Student: How does a binder grip a patch where greasy side chains lie beside acidic ones? The target is ribosomal silencing factor RsfS from Gammaproteobacteria: MTKLLTAAELKDLALASIEELKAQDITVLDVRGKASFTDFMIVASGTSDRHLKAMSNQIHIDAKAAGNPPLSTEGEDTRNWILVDLGDVIVHLMRPEVREMYEIEKLWRIGGNMRTSNHSA

The starting nanobody is: QVQLVESGGGLVQAGGSLRLSCAVSGRTSRAITMGWFRQAPGKEREFVAGISLIDGSTYVADSAKGRFTISRDNAKNSVYLQMDSLKPEDTALYYCAASGVSLYNFYRSISNIDYWGQGTQVTVSS

Folding the sequences together gives this model.
Amino acid sequence: MTKLLTAAELKDLALASIEELKAQDITVLDVRGKASFTDFMIVASGTSDRHLKAMSNQIHIDAKAAGNPPLSTEGEDTRNWILVDLGDVIVHLMRPEVREMYEIEKLWRIGGNMRTSNHSA
Amino acid sequence: QVQLVESGGGLVQAGGSLRLSCAVSGRTSRAITMGWFRQAPGKEREFVAGISLIDGSTYVADSAKGRFTISRDNAKNSVYLQMDSLKPEDTALYYCAASGVSLYNFYRSISNIDYWGQGTQVTVSS
Repeated sequence: MTKLLTAAELKDLALASIEELKAQDITVLDVRGKASFTDFMIVASGTSDRHLKAMSNQIHIDAKAAGNPPLSTEGEDTRNWILVDLGDVIVHLMRPEVREMYEIEKLWRIGGNMRTSNHSA
Repeated sequence: QVQLVESGGGLVQAGGSLRLSCAVSGRTSRAITMGWFRQAPGKEREFVAGISLIDGSTYVADSAKGRFTISRDNAKNSVYLQMDSLKPEDTALYYCAASGVSLYNFYRSISNIDYWGQGTQVTVSS
């Protein structure tokens, strides 16, 4: 019988998947108490579109093997930004220039609990 | 700051069409999903359509499937809702919405929405 992973274990699994493929500039954000849709967000950079795709594929393989197949994936064909939603963990794999432009991690780091209202930052 | 400005609402006869536009303004956009919700008098605000700003994938509520199409124009930083075959029950205040959540989470709960427009009225006469 396969035991489901905790959010922390799933976060560590996703980290291991992308570290195996030498993801760059990994940031882990604990959003428990700040967001209702997930517990952890991982943002990481890749050096090429093939690097991003390889990391996404590795996450899919490892998460499925652990009994937590991804709920959704967005951006696999964009060549610059892939989002893998594992439920308790969301992983953003981005080219550095896209990551700098969108500043996704600042939304969750600076604004505190920005998901509770329609306030502007 | 992110600001959402809707336009394109109005009065139309049943069977007609309208195209809503939502322009996004602001120095830093942290939204990765945009879309439309609506609120009819006496009812709760409900999801209509959403589009991923990551890859352009879309999701349309069952009540609008086949009649409404959501799209975006990356060059103009705008999102559109094409509404065809309009019915009197489509009468509502239509809100542009944006969020830093995935499309999957965008349509699952109104609490996941970060930014709202002020709304544009759509009235469909029989």

Tutor: It has to cover the hydrophobic groups while giving any acid it buries a hydrogen-bond partner. All structures and binding effects here are computed estimates, untested by experiment. Numbering runs sequentially along each chain, without an antibody scheme.

Student: What does the swap N105→T in the binder's CDR3 do?

Tutor: The predicted effect is positive. Threonine keeps asparagine's hydrogen bond to target D85 but gives up its contact with F37. The binder resettles: its S102 leaves target L83 to bond with D85, its I32 reaches H92, and its N112 loses a bond to S36. Better partnering of D85 may explain the gain. This becomes the running best.

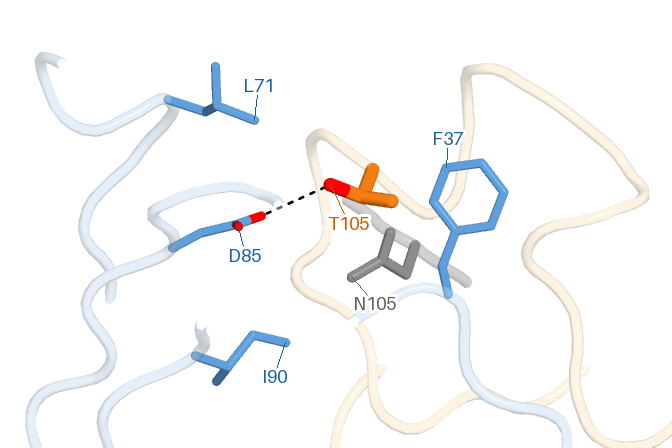
N105→T near target F37, L71, D85 and I90, with the old side chain gray, the new one orange and target residues blue. These views use one predicted model apiece and draw its polar contacts as dashes; the discussion ignores those that don't recur across predictions.

Student: And S102→G + Y104→A + S111→N, all in CDR3?

Tutor: That is predicted to be very harmful, and the binder cannot be placed reliably. Glycine removes the hydroxyl serving target D85, and alanine removes the ring lying against target L71 and S72. Either loss could matter, while binder S111 had no lasting contact to lose.

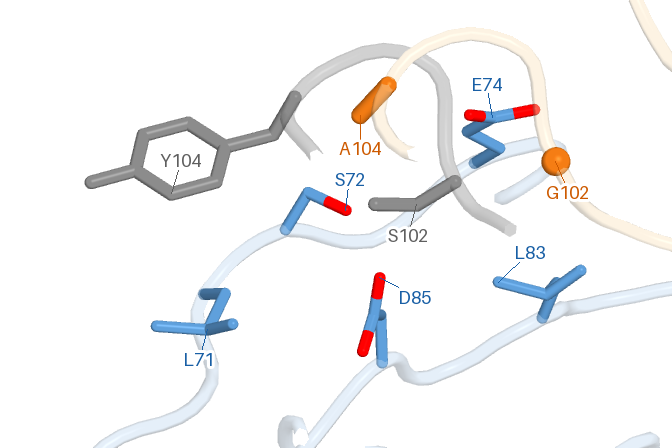
Y104→A and S102→G near target L71, S72, E74, L83 and D85.

Student: What about G100→P in CDR3?

Tutor: It is predicted to be harmless, with no clear gain. Glycine only grazed target I90, whereas proline's ring meets L107 and W108. Binder R30 gains a salt bridge to target E103, and binder I32 loses H92. The added contacts do not yield a better design, so the running best stays.

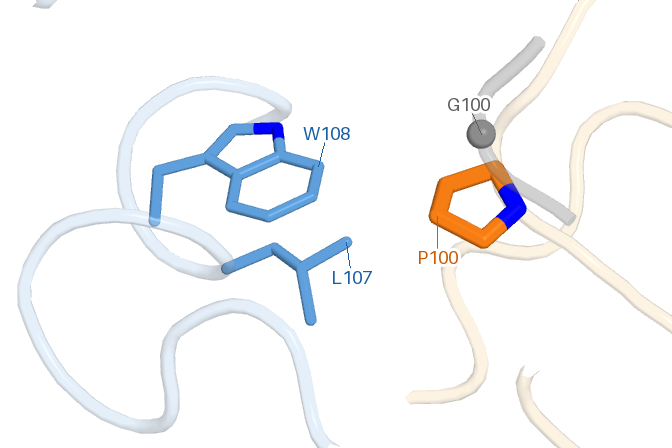
G100→P near target L107 and W108.

Student: And G100→P + N112→T?

Tutor: The predicted effect is neutral. The binder moves somewhat, proline rests against target W108, and threonine in CDR3 sits against F37, which asparagine only brushed. Neither swap is kept.

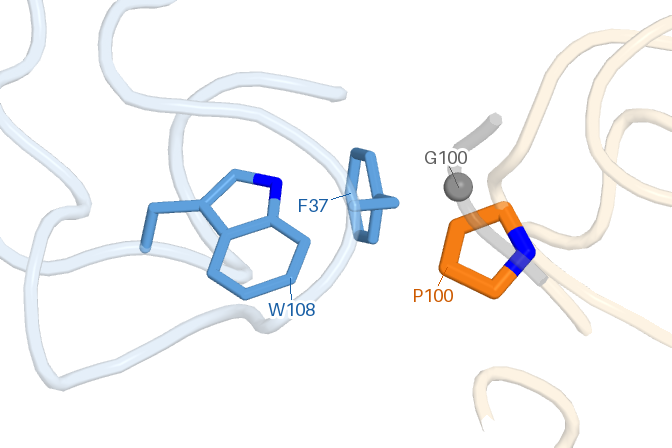
G100→P near target F37 and W108.

Student: How does I54→L + V101→S + S102→K + N112→W fare?

Tutor: The predicted effect is strongly negative, with no trustworthy placement. In CDR2, I54 had fitted against target W81 and L83. In CDR3, V101 had covered F37 and S102 had bonded to D85. Lysine could pair with an acid, but it and tryptophan may be too large here. No swap can be singled out.

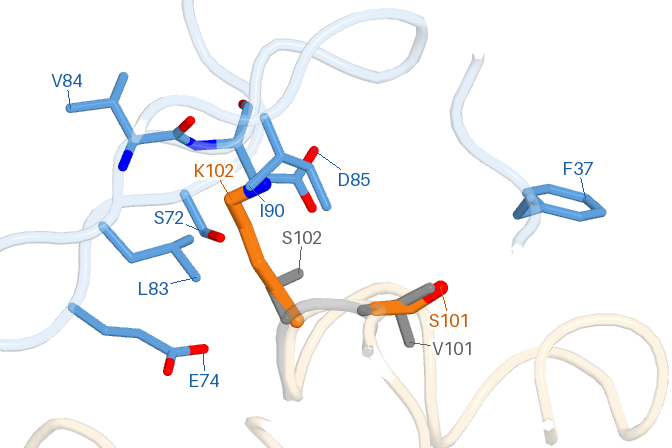
S102→K and V101→S, laid onto the earlier pose, near target F37, L83 and D85.

Student: What about I32→Y in CDR1 with S99→G + G100→P?

Tutor: Together they are predicted to be helpful, and all enter the running best. Tyrosine touches target W81, L83 and H92, as isoleucine did. Position 99 has no stable contact either way, and proline only skims target F37 and W108. The binder shifts, and its R30 forms a salt bridge with target E103. Proline alone was neutral, so a glycine beside it may help shape the loop, though that is inference.

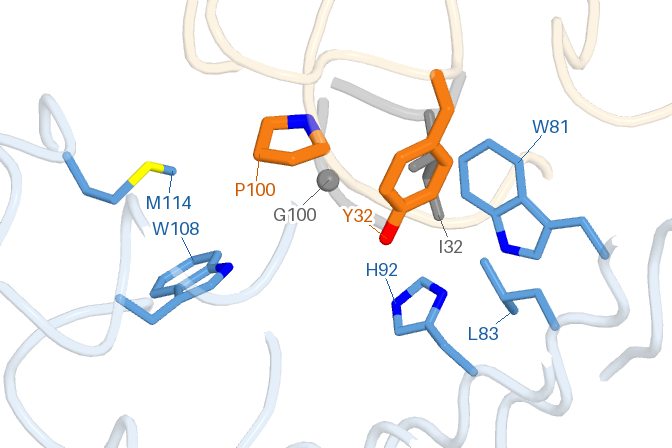
I32→Y and G100→P near target W81, L83, H92 and W108.

Student: And Y104→P + T105→E + S111→T + I113→P in CDR3?

Tutor: These are predicted to be severely harmful. The binder docks differently, and none of the new residues holds a contact. Y104 had covered target L71 and S72, while T105 had touched F37 and bonded to D85. Glutamate would bring like charge toward D85, and the prolines could distort the loop.

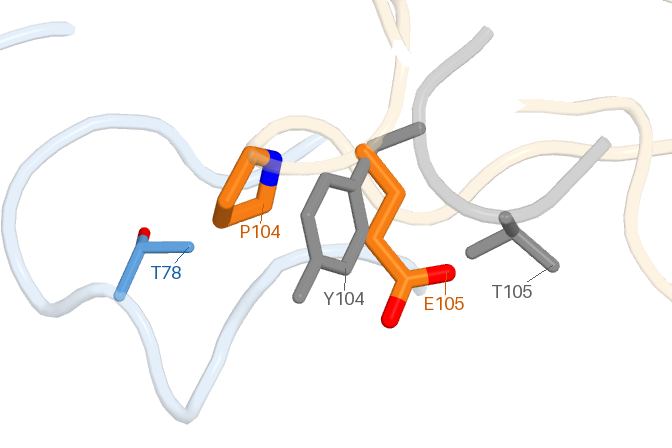
Y104→P and T105→E, with the old binder laid onto the new pose, near target T78.

Student: What happens with R30→S + Y32→I in CDR1?

Tutor: The predicted effect is positive, and both are carried forward. Serine gives up the salt bridge to target E103 and only brushes L107. The restored isoleucine keeps W81 but lacks tyrosine's reach to L83 and H92. Binder P100 now sits against target F37. The contacts explain the gain poorly, but the salt bridge appears dispensable.

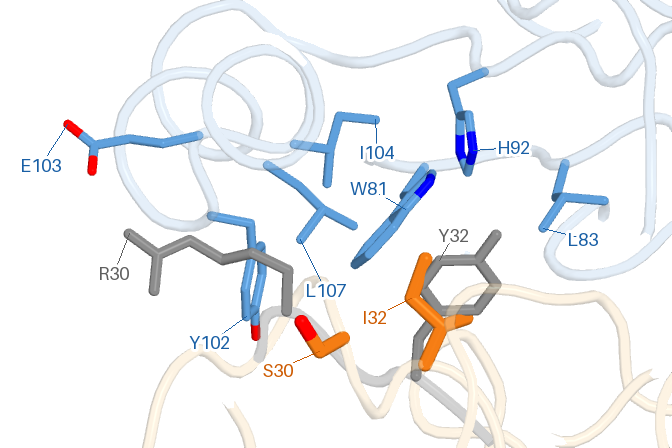
Y32→I and R30→S near target W81, L83, H92, E103 and L107.

Student: And P100→T + T105→Y?

Tutor: The pair is predicted to be very harmful, leaving the binding mode uncertain. Proline had nestled among target F37, L107 and W108, and T105 had bonded to D85. Threonine is more polar than proline, and tyrosine carries its hydroxyl much farther out than T105 does, so either could spoil the fit.

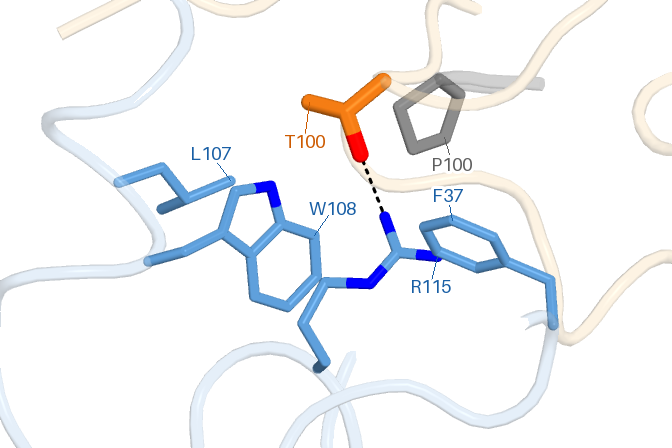
P100→T near target F37, L107, W108 and R115.

Student: What about P100→I + Y104→D + T105→Y?

Tutor: The predicted effect is strongly negative, again without a dependable placement. Isoleucine keeps position 100 hydrophobic, but aspartate replaces the ring over target L71 and S72 with a charge near an acidic surface. T105→Y is shared with the previous design, making it a suspect, though it never appears alone.

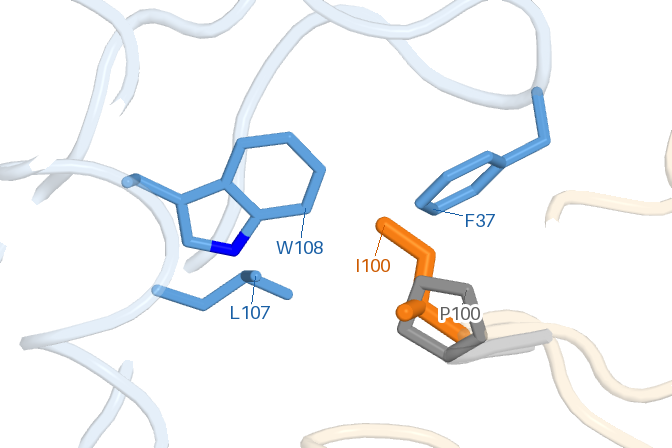
P100→I, laid onto the earlier pose, near target F37, L107 and W108.

Student: How does Y104→F + S111→P + D114→S in CDR3 do?

Tutor: It is predicted to be harmful. Phenylalanine still covers target L71 and S72. Proline, which has no backbone NH, loses the backbone bond from binder 111 to target S36, and S114 loses a faint touch of F37. As the binder shifts, its N112 bonds to S36 and its S30 meets L107, but its D55 slips off E74. The missing tyrosine hydroxyl cannot be blamed separately.

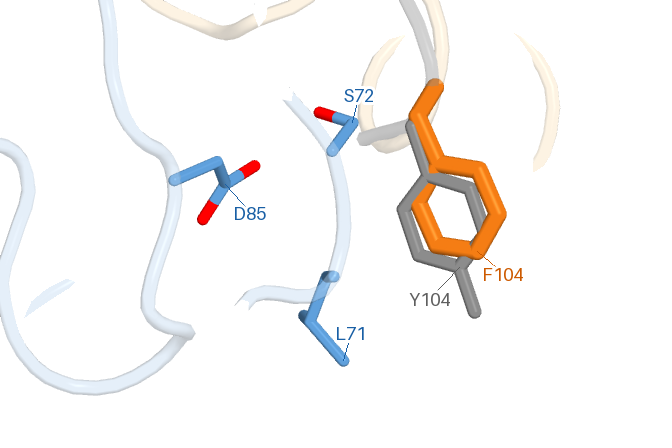
Y104→F near target L71, S72 and D85.

Student: And L53→W in CDR2 with P100→F + S102→N + Y104→P?

Tutor: The predicted effect is heavily negative, and no credible complex emerges. Binder L53 had lain against target W81 and Y102. The other swaps disturb the proline by W108, the hydroxyl at D85 and the ring over L71. Crowding and a bent CDR3 are both plausible causes.

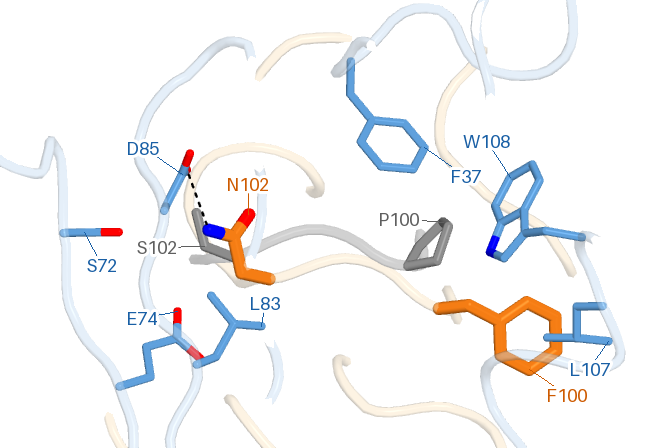
S102→N and P100→F near target F37, D85, L107 and W108.

Student: What does V101→G do by itself?

Tutor: It is predicted to be harmful. Valine rested against target F37, which glycine hardly reaches. Binder T105 picks up F37 and binder N112 bonds to target S36, but these apparently do not make up for the lost hydrophobic cover or the looser backbone.

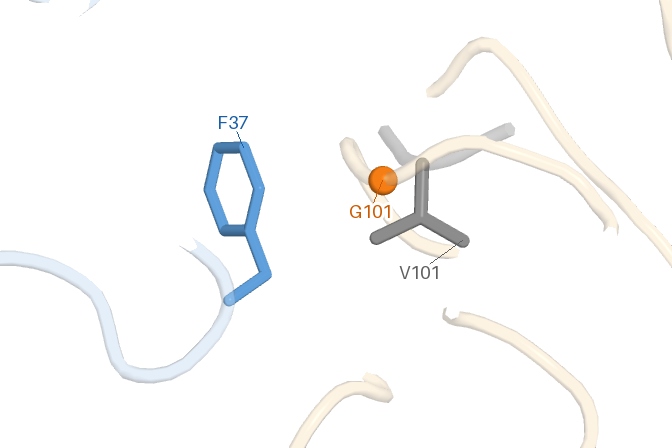
V101→G near target F37.

Student: And R27→G + I32→L + Y104→W + T105→S?

Tutor: The predicted effect is negative. In CDR1, glycine drops a slight contact with target K106 and L107, and leucine still meets W81. Tryptophan still covers target L71 and S72, and serine still bonds to D85. With the main contacts preserved, they offer no clear explanation.

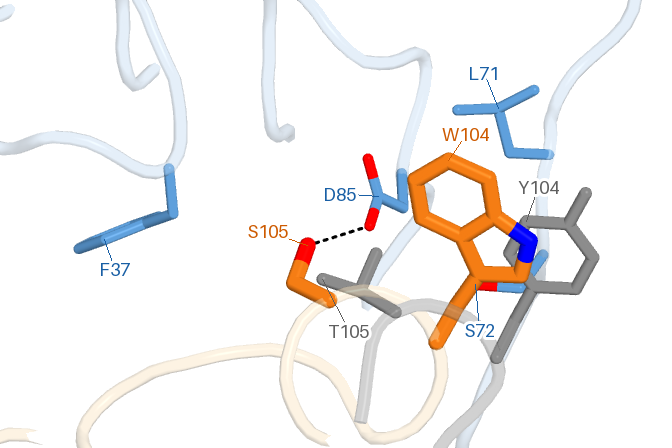
Y104→W and T105→S near target F37, L71, S72 and D85.

Student: What about R27→Y + I54→N + Y104→W?

Tutor: This is predicted to be very harmful, with no reliable docking. Binder R27 was peripheral, and tryptophan kept the contacts of position 104 in the previous design. That points tentatively to asparagine, which puts a polar amide where I54 lay against target E74, W81 and L83.

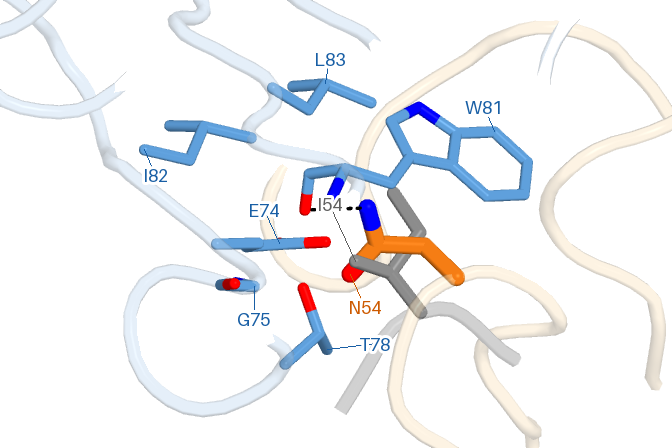
I54→N near target E74, W81 and L83.

Student: And S30→A + V101→G + Y107→R + N112→T?

Tutor: The combination is predicted to be helpful and becomes the running best. Alanine settles against target L107, which serine only brushed. Threonine keeps asparagine's contact with target F37 and adds S36. Glycine just skims F37 and I90, and binder position 107 stays out of steady contact. V101→G alone was unfavorable, so its companions seem to offset it or change its setting.

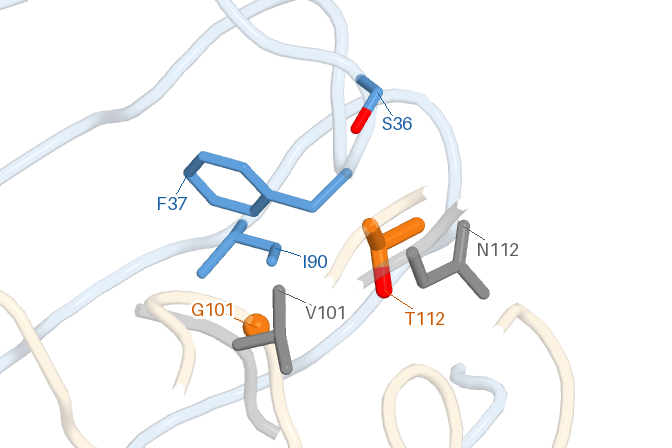
N112→T and V101→G near target S36, F37 and I90.

Student: Which design is best overall?

Tutor: That last one, predicted to be far better than the start, with a confidently modeled interface. It carries R30→A + S99→G + G100→P + V101→G + N105→T + Y107→R + N112→T and reads: QVQLVESGGGLVQAGGSLRLSCAVSGRTSAAITMGWFRQAPGKEREFVAGISLIDGSTYVADSAKGRFTISRDNAKNSVYLQMDSLKPEDTALYYCAAGPGSLYTFRRSISTIDYWGQGTQVTVSS

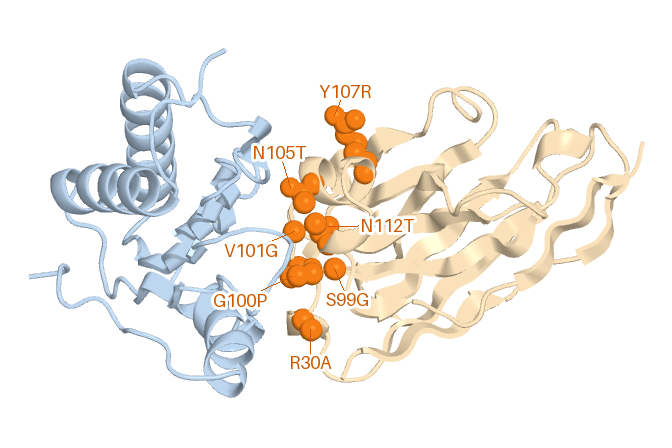
The final complex, with the target pale blue, the binder pale orange and side chains that differ from the start as orange spheres.

Student: So what does this target want from a binder?

Tutor: The predictions favor small hydroxyl side chains at binder 102 and 105 to partner target D85, with N105→T the only gain traced to a single swap. They favor tyrosine at binder 104 over target L71 and S72, and isoleucines at 32 and 54 against W81, the latter also covering L83. Target F37, L107 and W108 are met by compact binder residues: A30, P100 and T112. Binder S52 and the backbone of L103 bond to target E74. Binder D55 bonds to the backbone of G75, despite its like charge near E74, and the backbone of binder S111 bonds to target S36.

The predictions disfavor designs with bulky or charged residues at binder 102 or 105, no aromatic ring at 104, or a polar residue at 54, although those warnings all come from combined swaps. Removing V101 with nothing to compensate is also disfavored. Above all, the favored designs keep target D85 partnered and the nearby hydrophobic surface covered.